# Design review: a minibinder against a cupin domain-containing protein

The target is a cupin domain-containing protein from Myxococcia.

Target sequence: MKVVRTNEVPWADNLKRGAYANRRKDLGGERLNCGLWELAPGKKSFPLHAHQVTEEALFVISGRAQVRTPEGLTPIGPGDYVSFPAGGVAHQLINDGTEPLVYVGMSATQGVDVVEYPESGKVAAAVGRPGAYKRFLVRTKDQPDYFDGDKDAQE

Starting binder sequence: GEDIDGMSIEEIAEMLKELFKKDPAAFVEVLLQILRKYPNDPEMNSVLSQILEMVVDDNDDDYFSFPPQ

Backbone model:
Amino acid sequence: MKVVRTNEVPWADNLKRGAYANRRKDLGGERLNCGLWELAPGKKSFPLHAHQVTEEALFVISGRAQVRTPEGLTPIGPGDYVSFPAGGVAHQLINDGTEPLVYVGMSATQGVDVVEYPESGKVAAAVGRPGAYKRFLVRTKDQPDYFDGDKDAQE
Amino acid sequence: GEDIDGMSIEEIAEMLKELFKKDPAAFVEVLLQILRKYPNDPEMNSVLSQILEMVVDDNDDDYFSFPPQ
Repeated sequence: MKVVRTNEVPWADNLKRGAYANRRKDLGGERLNCGLWELAPGKKSFPLHAHQVTEEALFVISGRAQVRTPEGLTPIGPGDYVSFPAGGVAHQLINDGTEPLVYVGMSATQGVDVVEYPESGKVAAAVGRPGAYKRFLVRTKDQPDYFDGDKDAQE
Repeated sequence: GEDIDGMSIEEIAEMLKELFKKDPAAFVEVLLQILRKYPNDPEMNSVLSQILEMVVDDNDDDYFSFPPQ
């Protein structure tokens, strides 16, 4: 059993590029990895993405944001719980407010994942434990329609 | 598309190693197929993790230490 006092854990910058700015406190866990996250006002968490193996969830401590999916925006605020099943829809957080969004982020990890980035046409194969992740990115190949180039289907 | 039906874990592992050398994009496509077919298989996930640790280089411009949330 381990108690983590989050006011004693230092913030670490995680992502800081263009519209993306977030930082994290590591709360530990190898199979259930948890962090305290802060998403800066006016910023986005990550590019829109979907996990094939990792199941995720978050619980909002303070602030407000939008959860973005292909179906639209869903507002979240203090006390809200959001689950992201493995193989589910792509998601992204957008802090469209003036205050930081602070949330507990939870990931059920299995050491391997494939992460799809539908807006930039990329797929990542990912491996490793928390804090030591490696990934290999490829461009998604064009997927022609089954009948593309078949003259008999196009008559 | 590689057909993985009827393959042992050992056969899948050998096929994936060769596929990475030949076509890394197809490797990711087949990896996705395996993960969808065996979504909660600890033995398969362990073997896939070992293969990925062997073939994936360290990232030079990784701006984050954890997978995307």

Every structure and outcome described here is a computed prediction, and none rests on a binding measurement.

## Val56 to Asn

Replacing the binder's Val56 with Asn gives a mutant predicted to bind far worse than the starting design, which remains the incumbent. This loop valine rests against the target's Lys134, Arg135 and Phe136, and its backbone hydrogen-bonds to Lys134. The mutant cannot be placed reliably on the target. Since Asn could make the same backbone bond, the loss of a nonpolar side chain is the likelier cause.

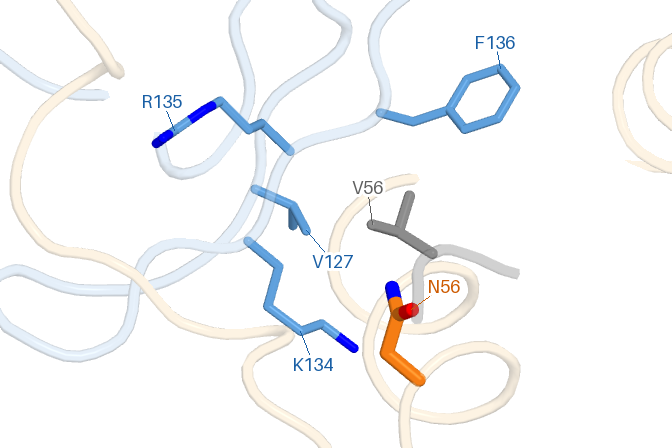
Val56 to Asn laid onto the earlier pose, with the old side chain in gray, the new in orange, and target Val127, Lys134, Arg135 and Phe136 in blue. Dashes in these pictures mark polar contacts in a single prediction; the text follows the consensus of the predictions, so the two can differ.

## Gln69 to Phe

With Gln69 to Phe at its C-terminus, the binder is less likely to bind, by the model, and the replacement is dropped. Gln69 sits among the target's Trp37, Phe46 and Gly105 and hydrogen-bonds to Ser107. Phe keeps a backbone bond to target His91 and also reaches Glu56, Ala57, Leu58 and Met106, but gives up the Ser107 bond. The partly polar pocket may suit an amide better than a bulky ring.

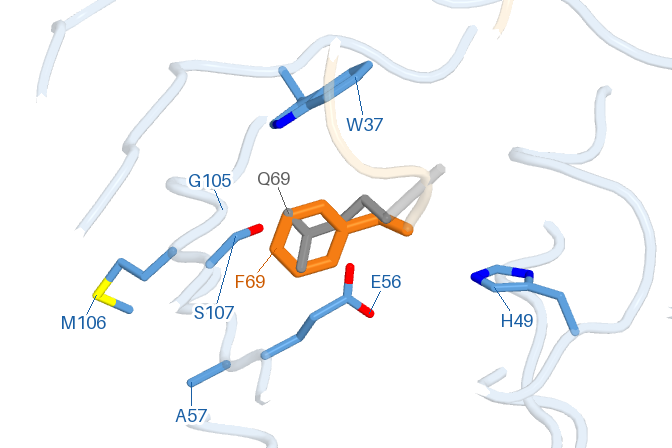
Gln69 to Phe, with target residues including Trp37, Glu56 and Ser107.

## Glu29 to Asp

Glu29 to Asp, in the binder's second helix, leaves predicted binding about the same, so the incumbent stays. Glu29 only grazes the target's Gln143, and the shorter Asp has no lasting contact, as suits a peripheral position. The bond from binder Gln69 to target Ser107 also disappears, suggesting that it is dispensable on its own.

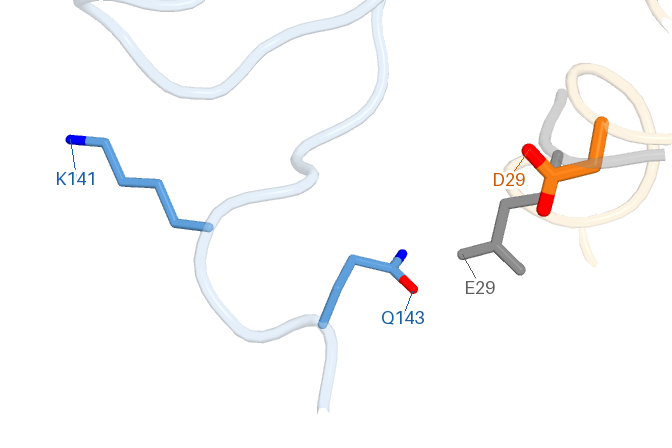
Glu29 to Asp, with target Lys141 and Gln143.

## Val28 to Glu and Pro68 to Trp

The mutant combining Val28 to Glu and Pro68 to Trp is predicted to bind far worse and is set aside. Binder Val28, in the second helix, meets the target's hydrophobic Val123, Phe136 and Val138, while Pro68, in the tail, fits against target Phe46, His49 and His51. No dependable pose emerges. Burying a charge or crowding the tail could each be responsible, and their effects cannot be separated.

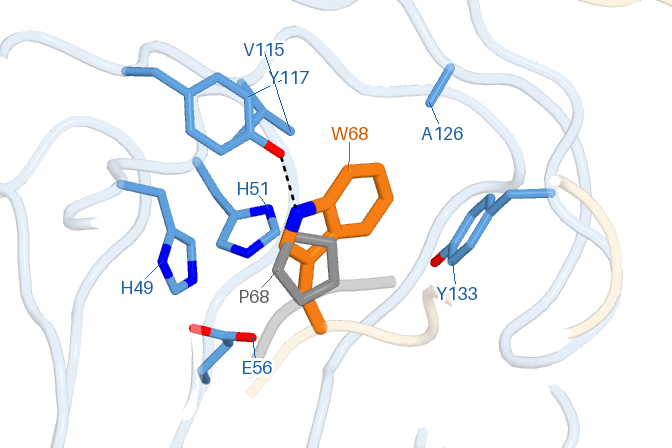
Pro68 to Trp, with target residues including His49, His51 and Tyr133.

## Phe64 to Asp

Changing the binder's Phe64 to Asp makes it about as likely to bind, by the model, and Phe is retained. In the tail loop, the ring touches the target's Asn14, Leu15, Phe46 and Arg135. Asp exchanges that packing for a salt bridge to Arg135. The charge pair may compensate, or the ring may contribute little to begin with.

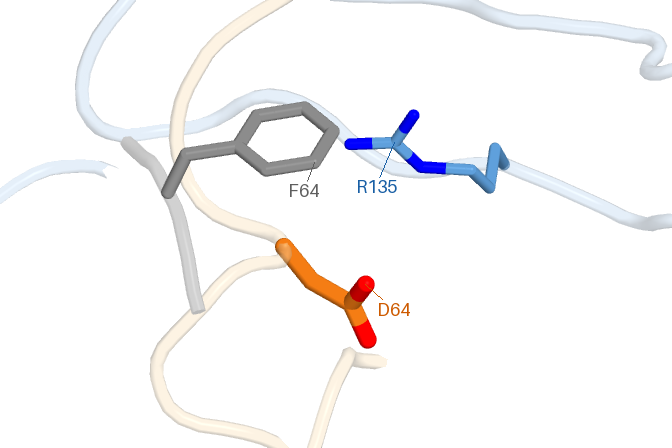
Phe64 to Asp beside target Arg135, with the old binder laid onto the new pose.

## Gln69 to Tyr

The binder is predicted to bind worse with Gln69 to Tyr, so Gln stays. Tyr hydrogen-bonds to the target's Ser107 and to the backbone of Gly105 and Met106, but loses the contact with Phe46 and the backbone bond to His91. A ring that can hydrogen-bond thus also falls short, which points to size or shape as the difficulty it shares with Phe.

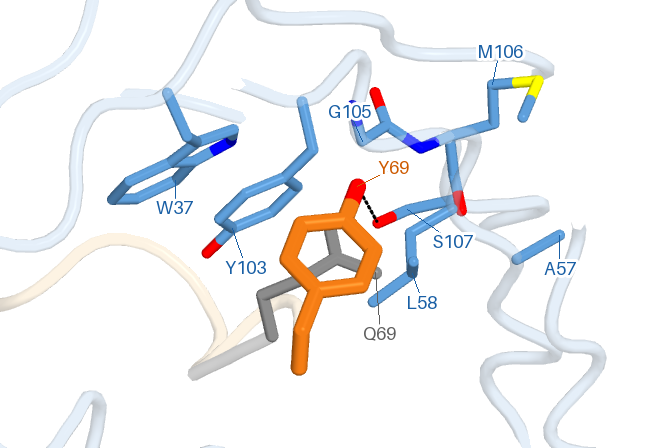
Gln69 to Tyr, with target residues including Trp37, Gly105, Met106 and Ser107.

## Asn45 to Val and Gln69 to Asp

Together, Asn45 to Val and Gln69 to Asp make the design far less likely to bind, by the model, and neither is kept. Asn45, in the binder's third helix, hydrogen-bonds to target Gln110 and touches Val112. A valine side chain cannot make that bond, while Asp shortens the terminal residue and adds negative charge to a pocket containing target Glu56. Either could matter, but the mutant's placement is too uncertain to tell.

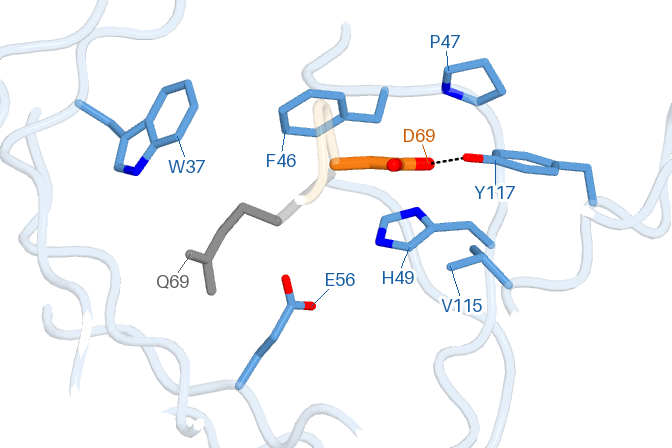
Gln69 to Asp, with target residues including Trp37, His49 and Glu56.

## Ser49 to Ala and Phe64 to Gly

Predicted binding hardly moves with Ser49 to Ala and Phe64 to Gly, and the incumbent holds. In the third helix, Ala loses the serine's hydrogen bond to the backbone of target Gly111. In the tail, Gly merely brushes target Tyr133 and Arg135. New bonds from binder Tyr63 to target Arg135 and from binder Gln69 to target Met106 may offset these losses, but neither original side chain appears essential.

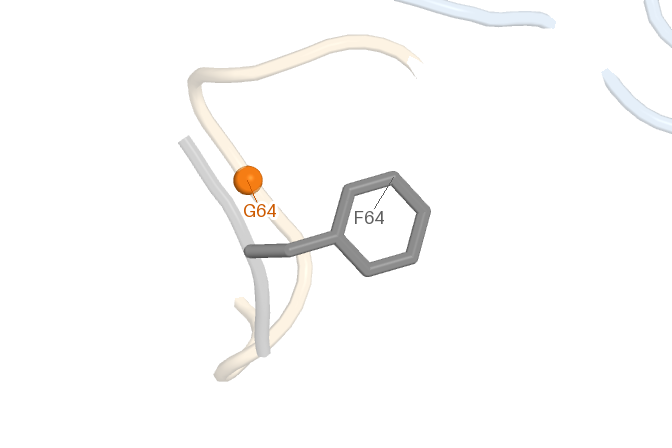
Phe64 to Gly, with the old binder laid onto the new pose and no target residue near enough to draw.

## Leu48 to Tyr and Leu52 to Gln

Leu48 to Tyr and Leu52 to Gln, both in the binder's third helix, yield a mutant predicted to bind far worse, which is discarded. Leu52 covers the target's Val112 and Val127, whereas Leu48 only skims Val112. The mutant has no trustworthy bound arrangement. A polar amide facing the valines is a plausible cause, although the larger Tyr could also disturb the binder's helices.

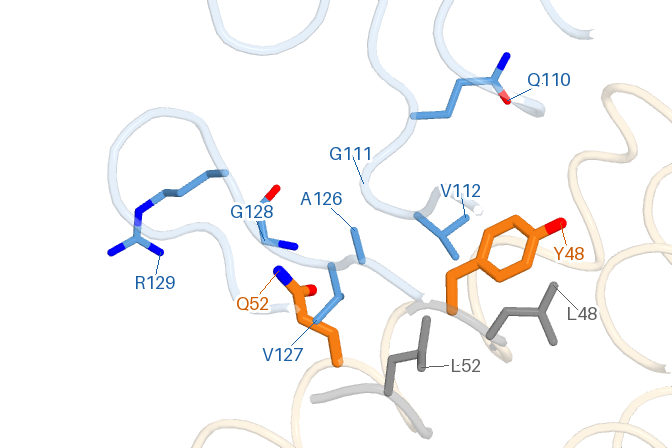
Leu52 to Gln and Leu48 to Tyr laid onto the earlier pose, with target residues including Val112 and Val127.

## Met44 to Ile and Ser49 to Ala

A binder carrying Met44 to Ile and Ser49 to Ala is predicted to bind about as well as the incumbent and does not displace it. Position 44, in the third helix, makes no persistent target contact with either side chain. Ala49 trades the bond to target Gly111 for nonpolar contact with Val112, again suggesting that the serine hydroxyl is optional.

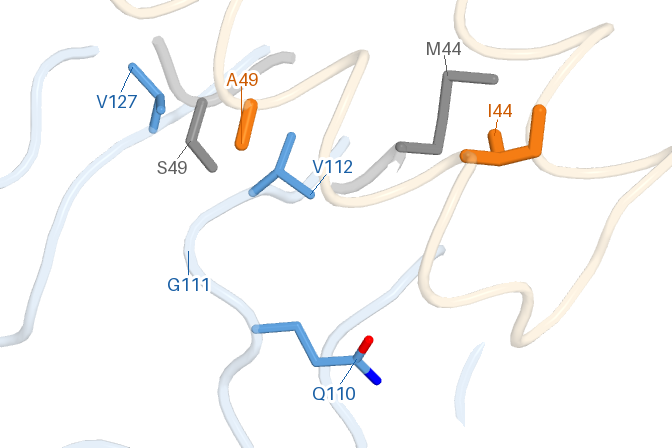
Ser49 to Ala and Met44 to Ile, with target Gln110, Gly111, Val112 and Val127.

## Glu53 to Lys and Asp58 to Glu

By the model, Glu53 to Lys with Asp58 to Glu is far less likely to bind, and the pair is rejected. Binder Glu53, in the third helix, lies against target Val127 and holds Lys134 through a salt bridge and a backbone hydrogen bond. The loop residue Asp58 only just reaches that lysine. No convincing complex is found. Charge reversal beside target Lys134 is the natural suspect, though it is not tested alone.

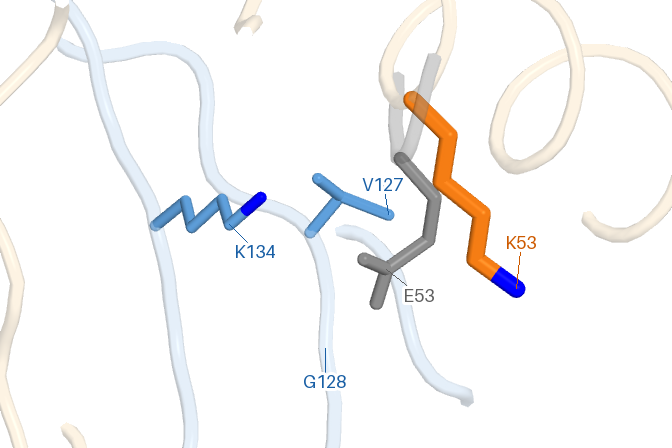
Glu53 to Lys, with target Val127, Gly128 and Lys134.

## Glu53 to Gln and Phe64 to Trp

Pairing Glu53 to Gln with Phe64 to Trp gives a binder predicted to bind far worse, leaving the incumbent in place. Gln keeps roughly the shape of Glu but cannot form the salt bridge to target Lys134. The tolerance of binder position 64 for Asp and Gly hints that the lost charge matters. Those residues are small, however, and without a reliable pose, crowding by Trp remains possible.

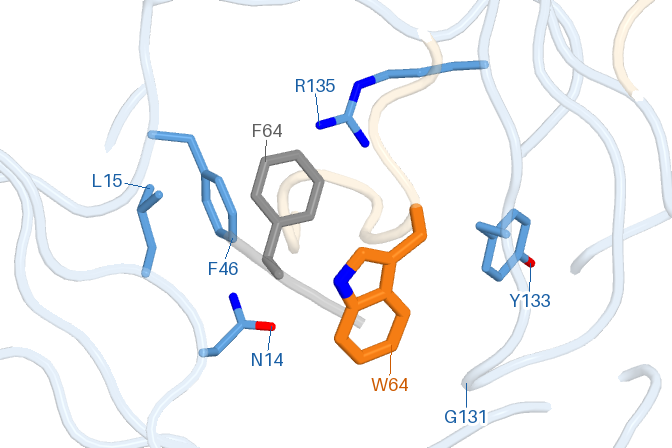
Phe64 to Trp laid onto the earlier pose, with target residues including Leu15, Phe46 and Arg135.

## Val28 to Ile

With Val28 to Ile, the binder is predicted to bind better, and this mutant becomes the incumbent. Ile keeps the contacts with target Val123, Phe136 and Val138 and extends to Val114, Ala124 and Ala125. Its extra carbon probably fills this hydrophobic patch more completely. Nearby, binder Phe27 gains contact with target Phe136, and binder Leu31 with target Val112.

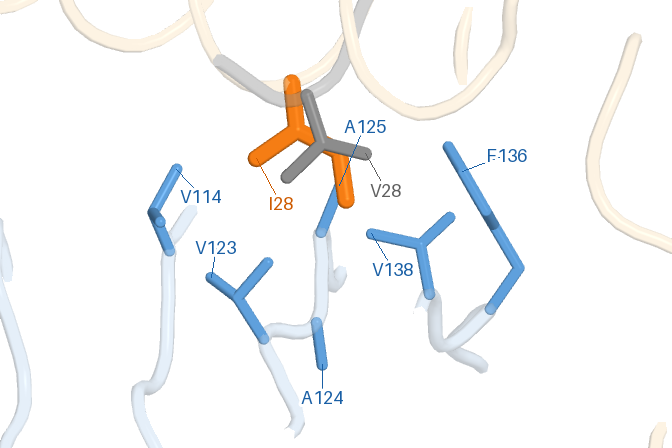
Val28 to Ile, with target Val114, Val123, Ala124, Ala125, Phe136 and Val138.

## Gln69 to Phe alongside Ile28

Made in the new incumbent, Gln69 to Phe is less likely to bind, by the model, and is not adopted. Here Gln69 touches target Trp37 and Gly105, with backbone bonds to His49 and His91. Phe contacts more of the pocket, including Leu58 and Tyr103, but loses the His49 bond. Binder Ile28 also loses target Val114, and binder Leu31 and Leu35 lose target Val112, so accommodating the ring may shift the second helix.

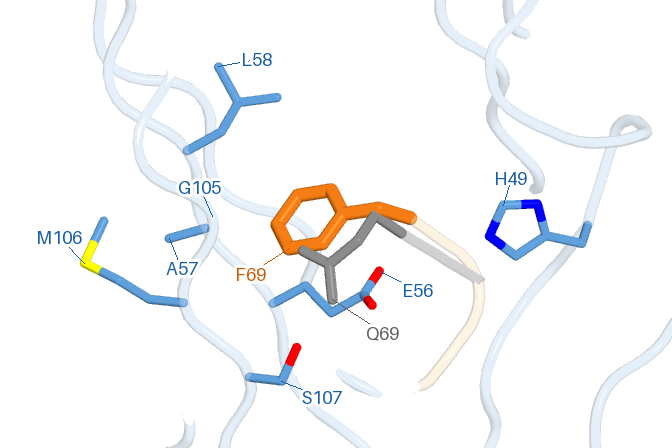
Gln69 to Phe, with target residues including His49, Glu56 and Leu58.

## Ala25 to Leu and Asp62 to Asn

Ala25 to Leu and Asp62 to Asn make the binder more likely to bind, by the model, and both join Ile28 in the incumbent. In the second helix, Leu keeps the alanine's contact with target Val138 and adds Gln143. In the loop, where Asp had no stable contact, Asn lies against target Arg135 and pairs with it backbone to backbone. Binder Phe64 gains a similar bond to target Tyr133, while binder Tyr63 leaves target Leu15 and Arg17 for Lys134. The tail appears to align along the target strand, but neither replacement can be credited alone.

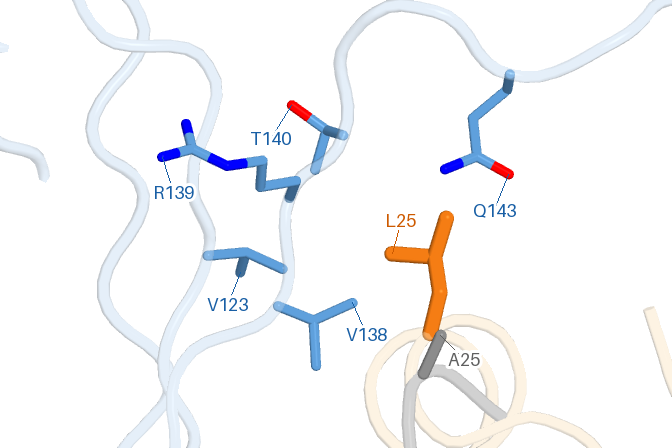
Ala25 to Leu, with target residues including Val138 and Gln143.

## Asn62 to Pro

The Asn62 to Pro mutant is predicted to bind worse, so the binder keeps Asn. Proline has no backbone amide hydrogen, and both the pairing and the packing with target Arg135 vanish. Target Lys134 also loses its hydrogen bonds to the backbone of binder Glu53 and Val56 and its salt bridge to binder Asp58. The rigid ring probably distorts the loop beyond its own position.

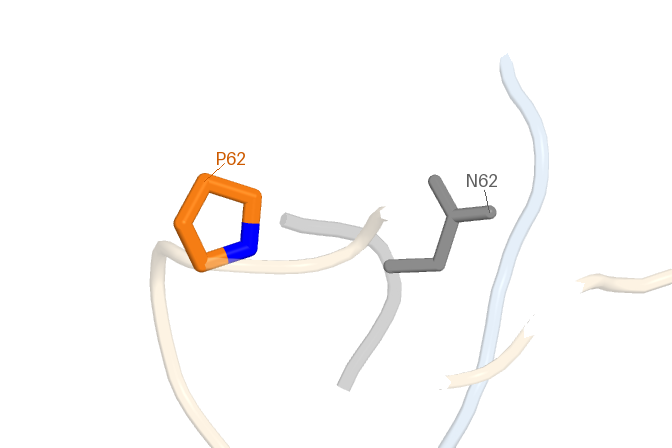
Asn62 to Pro, with the old binder laid onto the new pose and no target residue near enough to draw.

## Leu35 to Gly and Pro39 to Arg

Leu35 to Gly with Pro39 to Arg is predicted to bind far worse, and the incumbent is unchanged. Binder Leu35, in the second helix, leans on target Val53 and Val112, while Pro39, in the following loop, scarcely meets target Gln110. The mutant's position on the target is unresolved. Gly removes a hydrophobic side chain and tends to weaken helices, though replacing Pro could also loosen the turn.

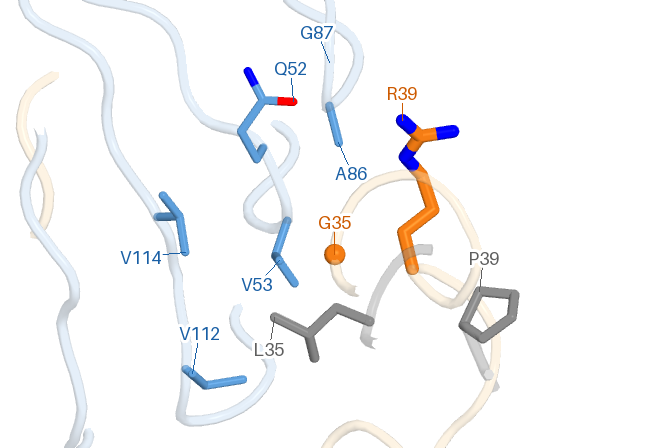
Leu35 to Gly and Pro39 to Arg, with target residues including Val53, Val112 and Val114.

## The resulting design and what the target favors

The best design carries Ala25 to Leu, Val28 to Ile and Asp62 to Asn, and is predicted to bind far better than the start, with a confidently modelled interface.

Final binder sequence: GEDIDGMSIEEIAEMLKELFKKDPLAFIEVLLQILRKYPNDPEMNSVLSQILEMVVDDNDDNYFSFPPQ

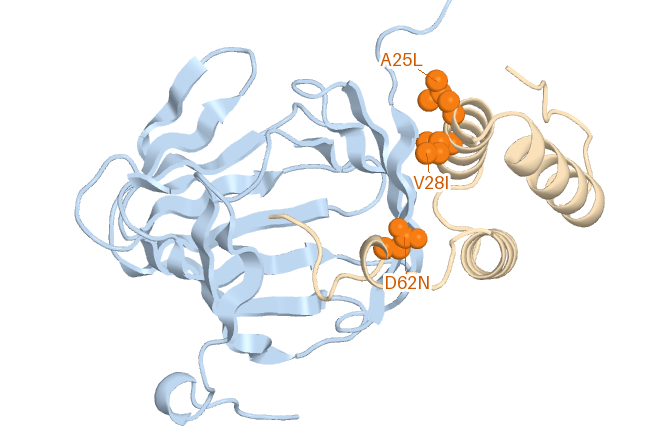
The whole final complex, with the target in pale blue, the binder in pale orange and the side chains that differ from the start as orange spheres.

The predictions favor a hydrophobic helical face over the target's strands. Binder Leu25, Ile28, Leu31, Leu32, Leu35 and Leu52 cover a surface built around target Val112, Val114, Val123, Val127 and Val138, while binder Phe20 and Phe27 meet target Phe136. Ile at position 28 is the only gain traced to a single replacement.

Around target Lys134 and Arg135, they favor an acidic residue at binder position 53, a nonpolar one at 56, and one at 62 that allows backbone pairing, such as Asn. At the binder's tip, they favor keeping Pro68 and the slender, neutral Gln69. Binder positions 29, 44, 49 and 64 tolerate some change without predicted benefit.

The clearest things to avoid in the binder are Asn at 56, Pro at 62 and Phe or Tyr at 69, despite the added packing those rings bring. Paired replacements argue, less directly, against polar or charged residues at 28 and 52, Gly at 35, loss of the negative charge at 53, bulk at 68 and Asp at 69.